# Tuning a minibinder against uracil-DNA glycosylase

The target is the DNA repair enzyme uracil-DNA glycosylase from *Christiangramia forsetii*: MNVRIDQSWKNKLDNEFEKEYFENLITYIKDEYSEHKCFPPGNEIFAAFDYSSFEDTKVVILGQDPYHGIGQANGLCFSVKDGVAFPPSLINIFKEIESDLNKPIPSTGNLERWANQGVLLLNATLSVRAHQAGSHQNKGWETFTDQVIRIVSETKENVVFLLWGGYAKKKTKLIDNSKHLILTSGHPSPLSANRGYWFGNKHFSKTNEYLKSQGEQPIEW

The starting design is an 84-residue minibinder: QEVPGGYLDFDQLVKFFMMVRKPDADEEELRPVLIEFAAKNGFDANRISYNELIVLLREVQAEMGVNDKQDFDQAREFMKKYAQ

Modelled complex:
């Protein structure tokens, strides 16, 4: 199967693209995009991989589902297009960065600047039907993105995994914690953050301390 | 038009809020929040009517800082489809 994705990731994922589950998934997704309004735009489905090559990836942040509102999703978890109002979780992410690093709240919710520095902003499902959250779950995306996590864990070393909330924390089982730094917290959603499970986690400074200790450039958050 | 009849059990209540609040909701963390909101209103979280669901939806939206009118249409359709 010929998948339009960054070549470095294509080289690592070729076997997945030949599997029956992936062929069924892509058939389903193509029908969805032809019959419904779906997000992100088709050319942005693999944006996380296109912005952060396999070799450059040094941080992984896991999301679950793309934003399903018109104009929001850009293929990067938690990220929205320039000019789009910040979703509630993203507001809380920026508030933690502000307190943790003494950096001002940015003027855009577009996280391409993180991705370009080797942050893989990976959703568990890579597409969604407009205004129908979770509509593309259990169609095969999760099998594919779990394999992405496994390949990063097995073939790279000293990667930081940021696992926010119970869904993301379950992915710990796919990650070799003797090789990588795993940082966990509650989800940045106000439903969690307002109950003390998010703020004060210091994940952004802890990530940069670890990267520096491994001889890597820190992330400019 | 018509107020949907029937009740949601707790798992259906969680499913509804995951459907309308992703990606800004985590299921494991949402469950105790829904129990909290139901208790504050004197509702049985295992037996939520349409009118009670609307109250809970308004409270969740307020805490999230959102005002998505489509969530209410989805509540109506969800009750019609799943309520017992």
């Amino acid at each position: 199967m010929n998948v339009r994705i960054d070549q470095s990731w294509k080289n690592k994922l070729d076997n997945e693209f030949e599997k029956e589950y992936f062929e069924n998934l892509i058939t389903y997704i193509k029908d969805e995009y032809s019959e419904h309004k779906c997000f992100p735009p088709g050319n942005e489905i693999f944006a996380a991989f296109d912005y952060s090559s396999f070799e450059d990836t040094k941080v992984v942040i896991l999301g679950q589902d793309p934003y399903h509102g018109i104009g929001q999703a850009n293929g990067l978890c938690f990220s929205v297009k320039d000019g789009v109002a910040f979703p509630p979780s993203l507001i809380n992410i920026f508030k933690e960065i502000e307190s943790d690093l003494n950096k001002p709240i940015p003027s855009t919710g577009n996280l391409e600047r993180w991705a370009n520095q080797g942050v893989l902003l990976l959703n568990a499902t890579l597409s969604v039907r407009a205004h129908q959250a979770g509509s593309h779950q259990n169609k095969g995306w999760e099998t594919f993105t779990d394999q992405v996590i496994r390949i990063v864990s097995e073939t790279k070393e000293n990667v930081v995994f940021l696992l926010w909330g119970g869904y993301a924390k379950k992915k710990t089982k796919l990650i070799d914690n003797s090789k990588h730094l795993i940082l966990t917290s509650g989800h940045p959603s106000p439903l969690s953050a307002n109950r003390g499970y998010w703020f004060g986690n210091k994940h952004f400074s802890k990530t940069n301390e670890y990267l520096k200790s491994q001889g890597e450039q820190p992330i400019e958050w | 038009q018509e107020v949907p009849g029937g009740y949601l059990d707790f798992d259906q209540l969680v499913k509804f809020f995951m459907m309308v609040r992703k990606p800004d909701a985590d299921e494991e963390e949402l469950r105790p929040v829904l129990i909290e909101f139901a208790a504050k209103n004197g509702f049985d979280a295992n037996r939520i009517s349409y009118n009670e669901l609307i109250v809970l939806l308004r409270e969740v939206q307020a805490e999230m800082g959102v005002n998505d009118k489509q969530d209410f249409d989805q509540a109506r359709e969800f009750m019609k489809k799943y309520a017992q």

The site on the target mixes several kinds of surface. P88, P190 and L191 are nonpolar, while K170 and R195 carry positive charge. Loops at Q64–H68, H131–A133 and G186–S189 offer polar groups, as does the backbone at G166 and Y167. The binder meets them mainly with the loop after its first helix and with helices 2, 3 and 4.

Every structure here is computed, and every effect on binding is a judgment from a model's assessment of the interface rather than a measurement. Each round mutates the best design so far, called the incumbent.

## 1. What does E29R/V33T do?

Both positions lie in binder helix 2. E29 hydrogen-bonds to the target's S192 and H187 backbone, and V33 rests against L191 and R195. The pair scores far below the starting design.

R29 reaches the target's L191, S192 and Y197, but loses those hydrogen bonds and brings a positive charge near R195. T33 only grazes L191, and binder D26 loses its bonds to the target backbone. Repulsion and lost hydrogen bonds are plausible causes, though the two mutations cannot be separated.

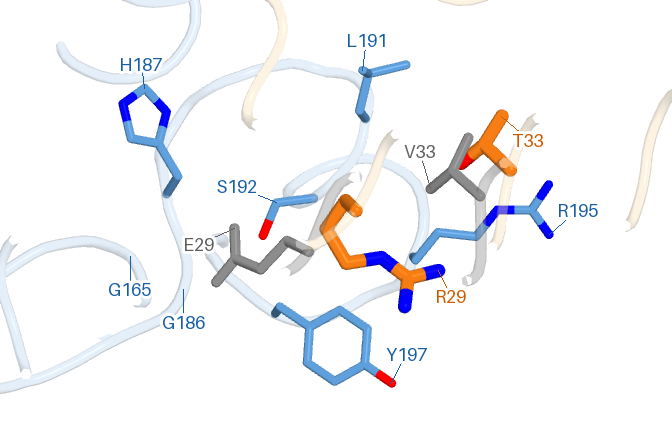
E29R/V33T beside target H187, L191, S192 and R195, with old side chains gray, new ones orange and target residues blue. Here and below, any dashes link polar atoms that lie close in one sampled model; the text goes by what most predictions agree on, which may be fewer bonds.

## 2. How does V33E fare?

This time the binder valine against the target's L191 and R195 changes alone. The predicted effect is strongly negative.

E33 forms a salt bridge with R195, but the pose shifts. Binder E63 loses its own bridge to that arginine, and M64 leaves the target's P88. The new charge pair seems to come at the expense of an existing arrangement that valine fits better.

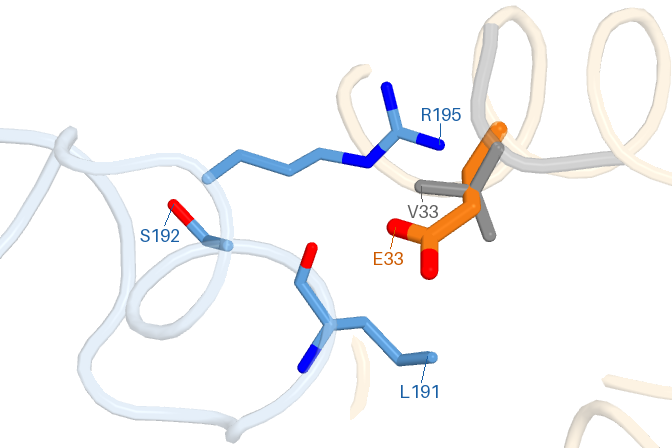
V33E with target L191, S192 and R195.

## 3. What happens with F37W/V66K?

F37, in binder helix 2, skims the target's R195, while V66, in a loop, sits against P88. This variant comes out far behind in the prediction.

W37 gains contact with the target's L191, and K66 keeps only a faint touch on P88. Trading a compact nonpolar group for a charged one beside proline may be costly, though the tryptophan's bulk could also be responsible.

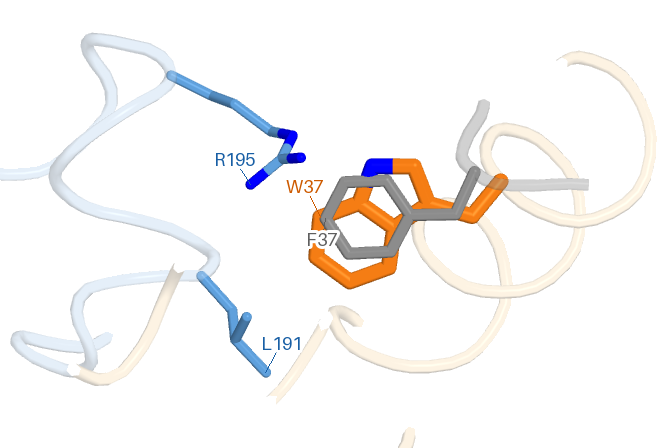
F37W with target L191 and R195.

## 4. What comes of P23S/R76Y?

The binder's loop residue P23 leans on the target's Y67. R76, in helix 4, has no lasting contact with the target. The variant outperforms the starting design in silico and becomes the incumbent, carrying both mutations forward.

S23 stays against Y67 and adds hydrogen bonds to the target's D65 side chain and the backbone of D65 and P66. Serine can donate hydrogen bonds, which proline cannot. It is the likelier contributor, since Y76 finds no stable partner on the target, but neither mutation is tested alone.

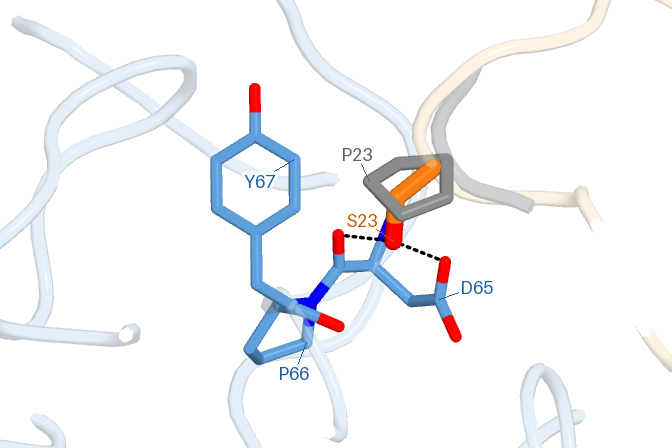
P23S with target D65, P66 and Y67.

## 5. What does D26F change?

Binder loop residue D26 nestles against the target's G165, G166 and H187 and hydrogen-bonds to the backbone of G166 and Y167. With phenylalanine there, the design scores far below the incumbent.

The model cannot place this variant reliably, so its contacts are unknown. A small carboxylate suits backbone NH groups at the start of a helix, and a bulky ring presumably cannot take over that job.

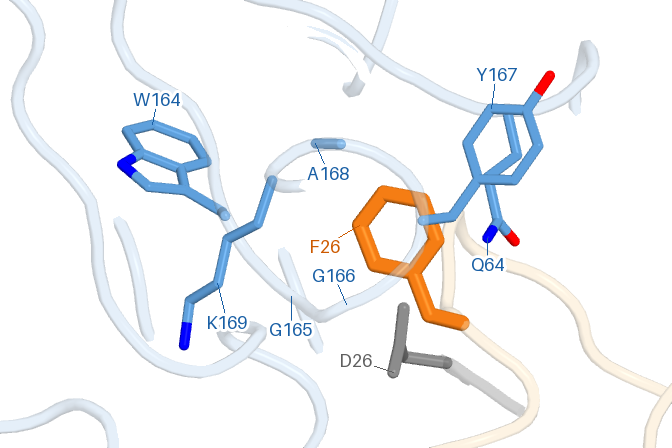
D26F laid onto the earlier design's pose, near target Q64, G165, G166 and Y167.

## 6. How about V20N/D26E?

V20, in binder helix 1, lightly brushes the target's H68. D26, bonded to the target backbone at G166 and Y167, keeps its charge and grows by one carbon. The pair underperforms in silico by a wide margin.

E26 retains those bonds, but the pose moves, and binder S23, E28 and E29 each give up some contact. The longer side chain may push the binder out of register, although N20, which has no steady contact, could share the blame.

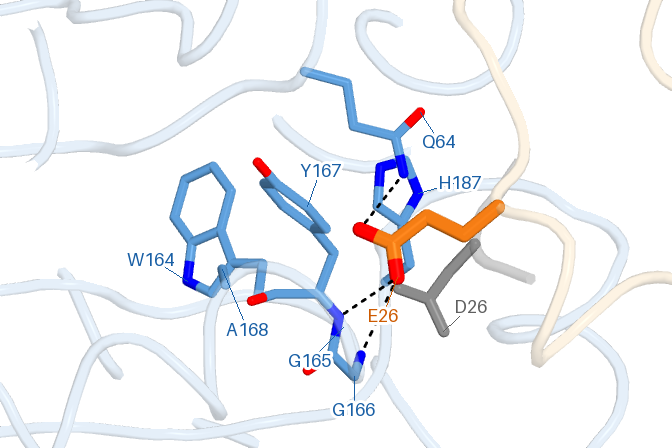
D26E with target G165, G166, Y167 and H187.

## 7. Where does D24G/Q70T land?

In the binder loop, D24 touches the target's P88, hydrogen-bonds to the side chain and backbone of S89, and bonds through its own backbone to S189. Q70, in helix 4, lies against the target's H131. The predicted effect is negative.

G24 is left with a backbone bond to the target's H187, and T70 loses H131. Binder S23 also drops its bonds to the target backbone. Glycine removes the carboxylate and probably loosens the loop, while the shorter T70 may add to the cost.

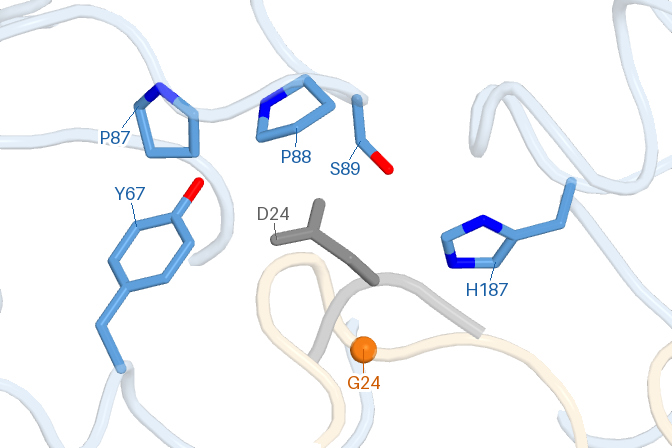
D24G with target P88, S89 and H187.

## 8. What is the effect of F37Y/Q70K?

Binder F37 has only a glancing contact with the target's R195, and Q70 rests on H131. The variant scores about level with the incumbent, which stays.

Y37 remains at the fringe of R195, while K70 hydrogen-bonds to H131. Both positions appear to tolerate these swaps, and the added bond brings no evident net gain.

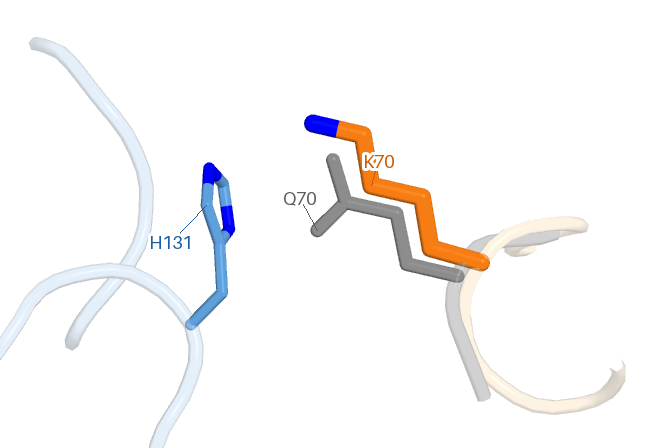
Q70K with target H131.

## 9. What follows from E63R?

From binder helix 3, E63 lies against the target's L191, hydrogen-bonds to N194 and forms a salt bridge with R195. Reversing its charge leaves the design far behind in the prediction.

R63 touches the target's P190, L191 and N194, but both polar interactions are gone. A long side chain alone is apparently insufficient here, and the neighboring R195 likely calls for an acid.

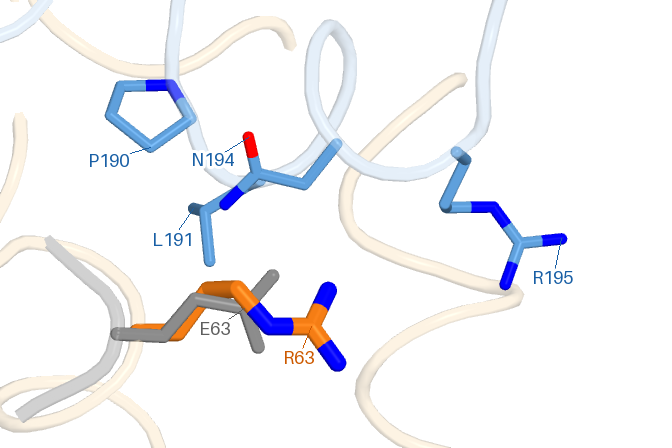
E63R with target P190, L191, N194 and R195.

## 10. How does M64I compare?

M64, also in binder helix 3, covers the target's P88, P190 and L191. The predicted effect is roughly neutral, so methionine stays.

I64 keeps P88 and L191 but misses P190. Elsewhere, binder S23 loses its bonds to the target backbone and E29 no longer packs against H187. A shorter, branched hydrophobic group seems able to cover enough of this patch.

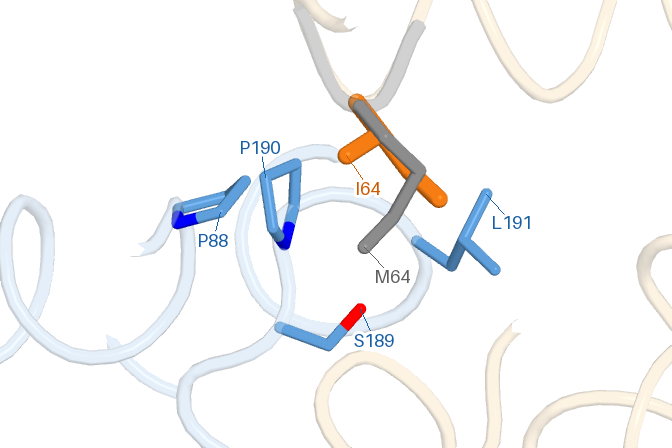
M64I with target P88, P190 and L191.

## 11. What does K22G do?

In the incumbent, binder loop residue K22 lies along the target's Q64, D65 and Q137. The glycine variant scores above the incumbent and replaces it, adding K22G to P23S/R76Y.

G22 makes only faint contact with the target's D65 and A133. Binder S23 loses its bond to the D65 backbone, and E29 and M64 shed some packing. These contacts do not explain the gain. Perhaps lysine is awkward to accommodate here, or glycine lets the loop relax.

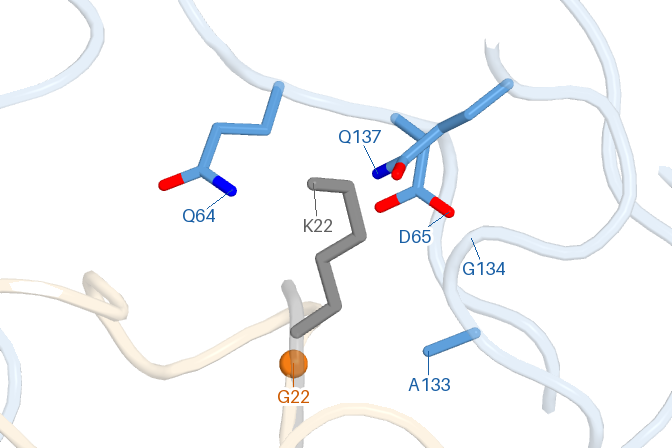
K22G with target Q64, D65, A133 and Q137.

## 12. What happens with E28S?

E28, in binder helix 2, touches the target's G166 and forms a salt bridge with K170. Variant and incumbent come out about even in the prediction, and E28 is retained.

S28 loses the bridge and scarcely reaches G166. This charge pair seems to contribute little, as is common when water competes for both partners.

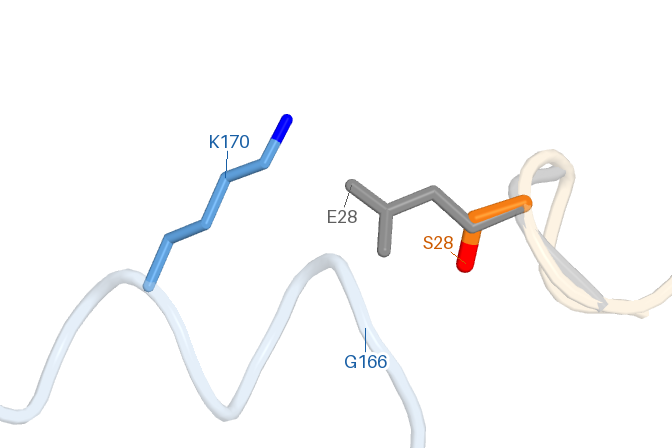
E28S with target G166 and K170.

## 13. How does A25L/D26Y fare?

In the binder loop, A25 sits just within reach of the target's Q64, H187, S189 and L191, while D26 bonds to the backbone of G166 and Y167. Together, the mutations underperform the incumbent in silico.

L25 adds no firm contact. Y26 lies against the target's Q64, G165, Y167 and H187 without the backbone bonds. Binder S23 and D24 gain bonds to H68 and S89, respectively, but E29 loses its bonds to H187 and S192. The gains probably fail to cover what the acids at 26 and 29 provided.

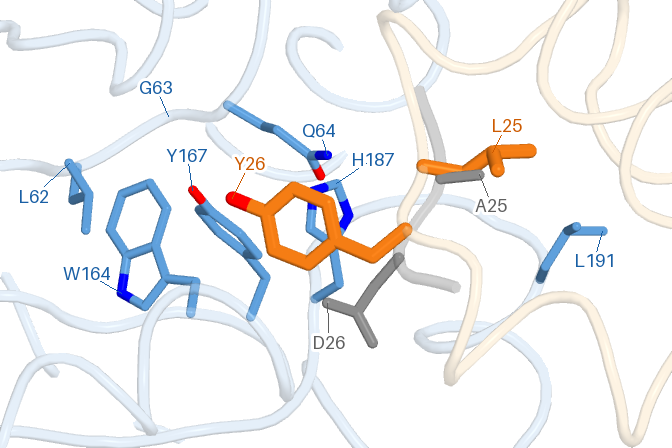
A25L/D26Y with target Q64, Y167, H187 and L191.

## 14. What about F37M?

Binder F37, at the edge of the target's R195, now changes by itself. The prediction is essentially unchanged, and the incumbent stays.

M37 is just as loosely associated with R195, which suggests that the interface does not need an aromatic ring here.

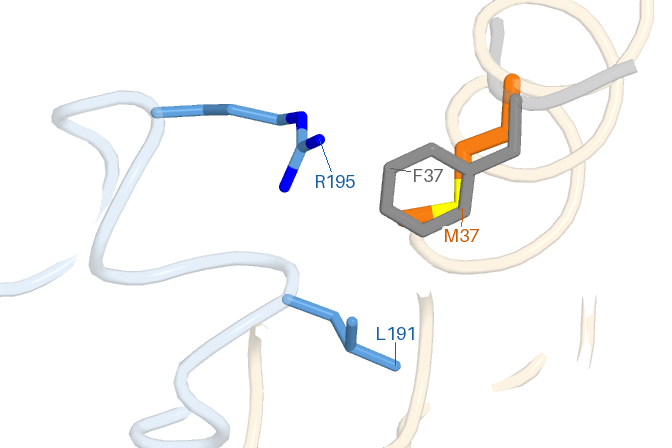
F37M with target L191 and R195.

## 15. What comes of L30M?

L30, in binder helix 2, only just reaches the target's L191. The variant performs on a par with the incumbent in silico and is not carried forward.

M30 settles against L191, and binder D24 gains packing with the target's S89. The extra contact may matter little because other binder side chains already surround L191.

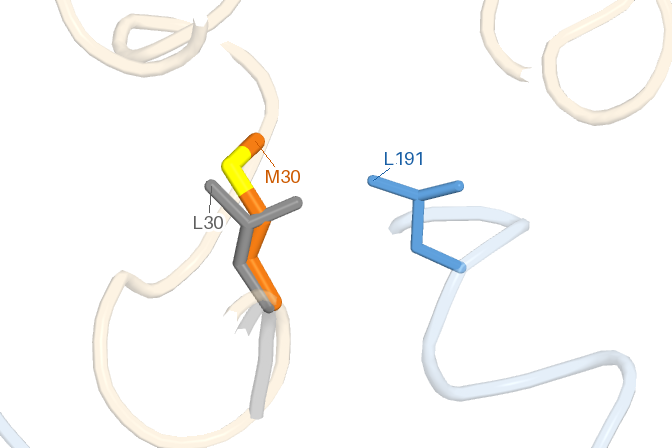
L30M with target L191.

## 16. Where does M19S/A25T land?

M19, in binder helix 1, shares a backbone-to-backbone hydrogen bond with the target's A133. Binder A25 grazes Q64, H187, S189 and L191. The pair scores about the same as the incumbent, which holds its place.

S19 keeps the A133 bond, as expected for an interaction that uses no side chain. T25 remains marginal, while binder D24 and E29 pick up some packing. Neither swap appears to disturb anything essential.

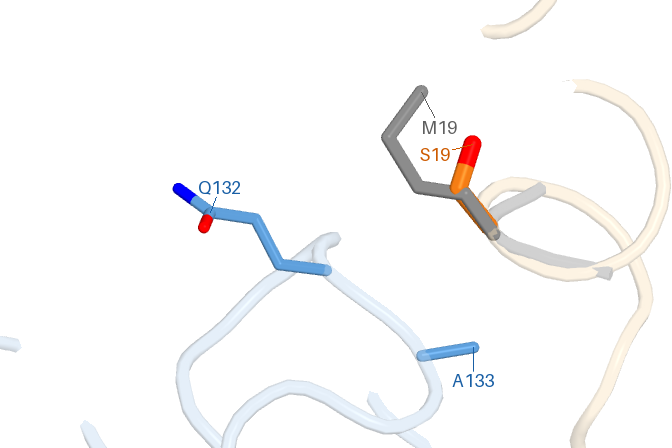
M19S with target Q132 and A133.

## The resulting design

The best design is K22G/P23S/R76Y, reached in round 11: QEVPGGYLDFDQLVKFFMMVRGSDADEEELRPVLIEFAAKNGFDANRISYNELIVLLREVQAEMGVNDKQDFDQAYEFMKKYAQ

It comes out far ahead of the starting design in the prediction, and its interface is modelled with confidence.

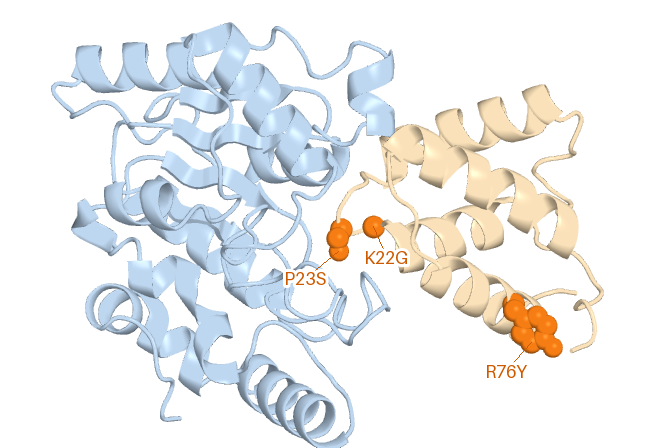
The whole final complex, with the target pale blue, the binder pale orange and the side chains that differ from the start as orange spheres.

## What this target wants from a binder

The predictions favor well-placed acids. On the binder, that means a short aspartate at 26 against the target's G166–Y167 backbone and a glutamate at 63 beside N194 and R195. Paired mutations also point, less directly, to keeping binder E29 for the target's H187 and S192, and D24 for S89.

Around the target's P88 and L191, the favored design uses modestly sized nonpolar side chains: valine at 33 and 66, and methionine at 64, where isoleucine does about as well. Near the target's D65–Y67, the predictions prefer small residues, with glycine at 22 and probably a hydrogen-bonding serine at 23. Binder positions 19, 25, 28, 30, 37 and 70 each accept at least one substitution with little net change.

The changes to avoid, by these predictions, are positive charges near the target's R195, larger side chains at binder position 26, an acid at 33, and new contacts that displace the existing hydrogen bonds and charge pairing of D26, E29 and E63.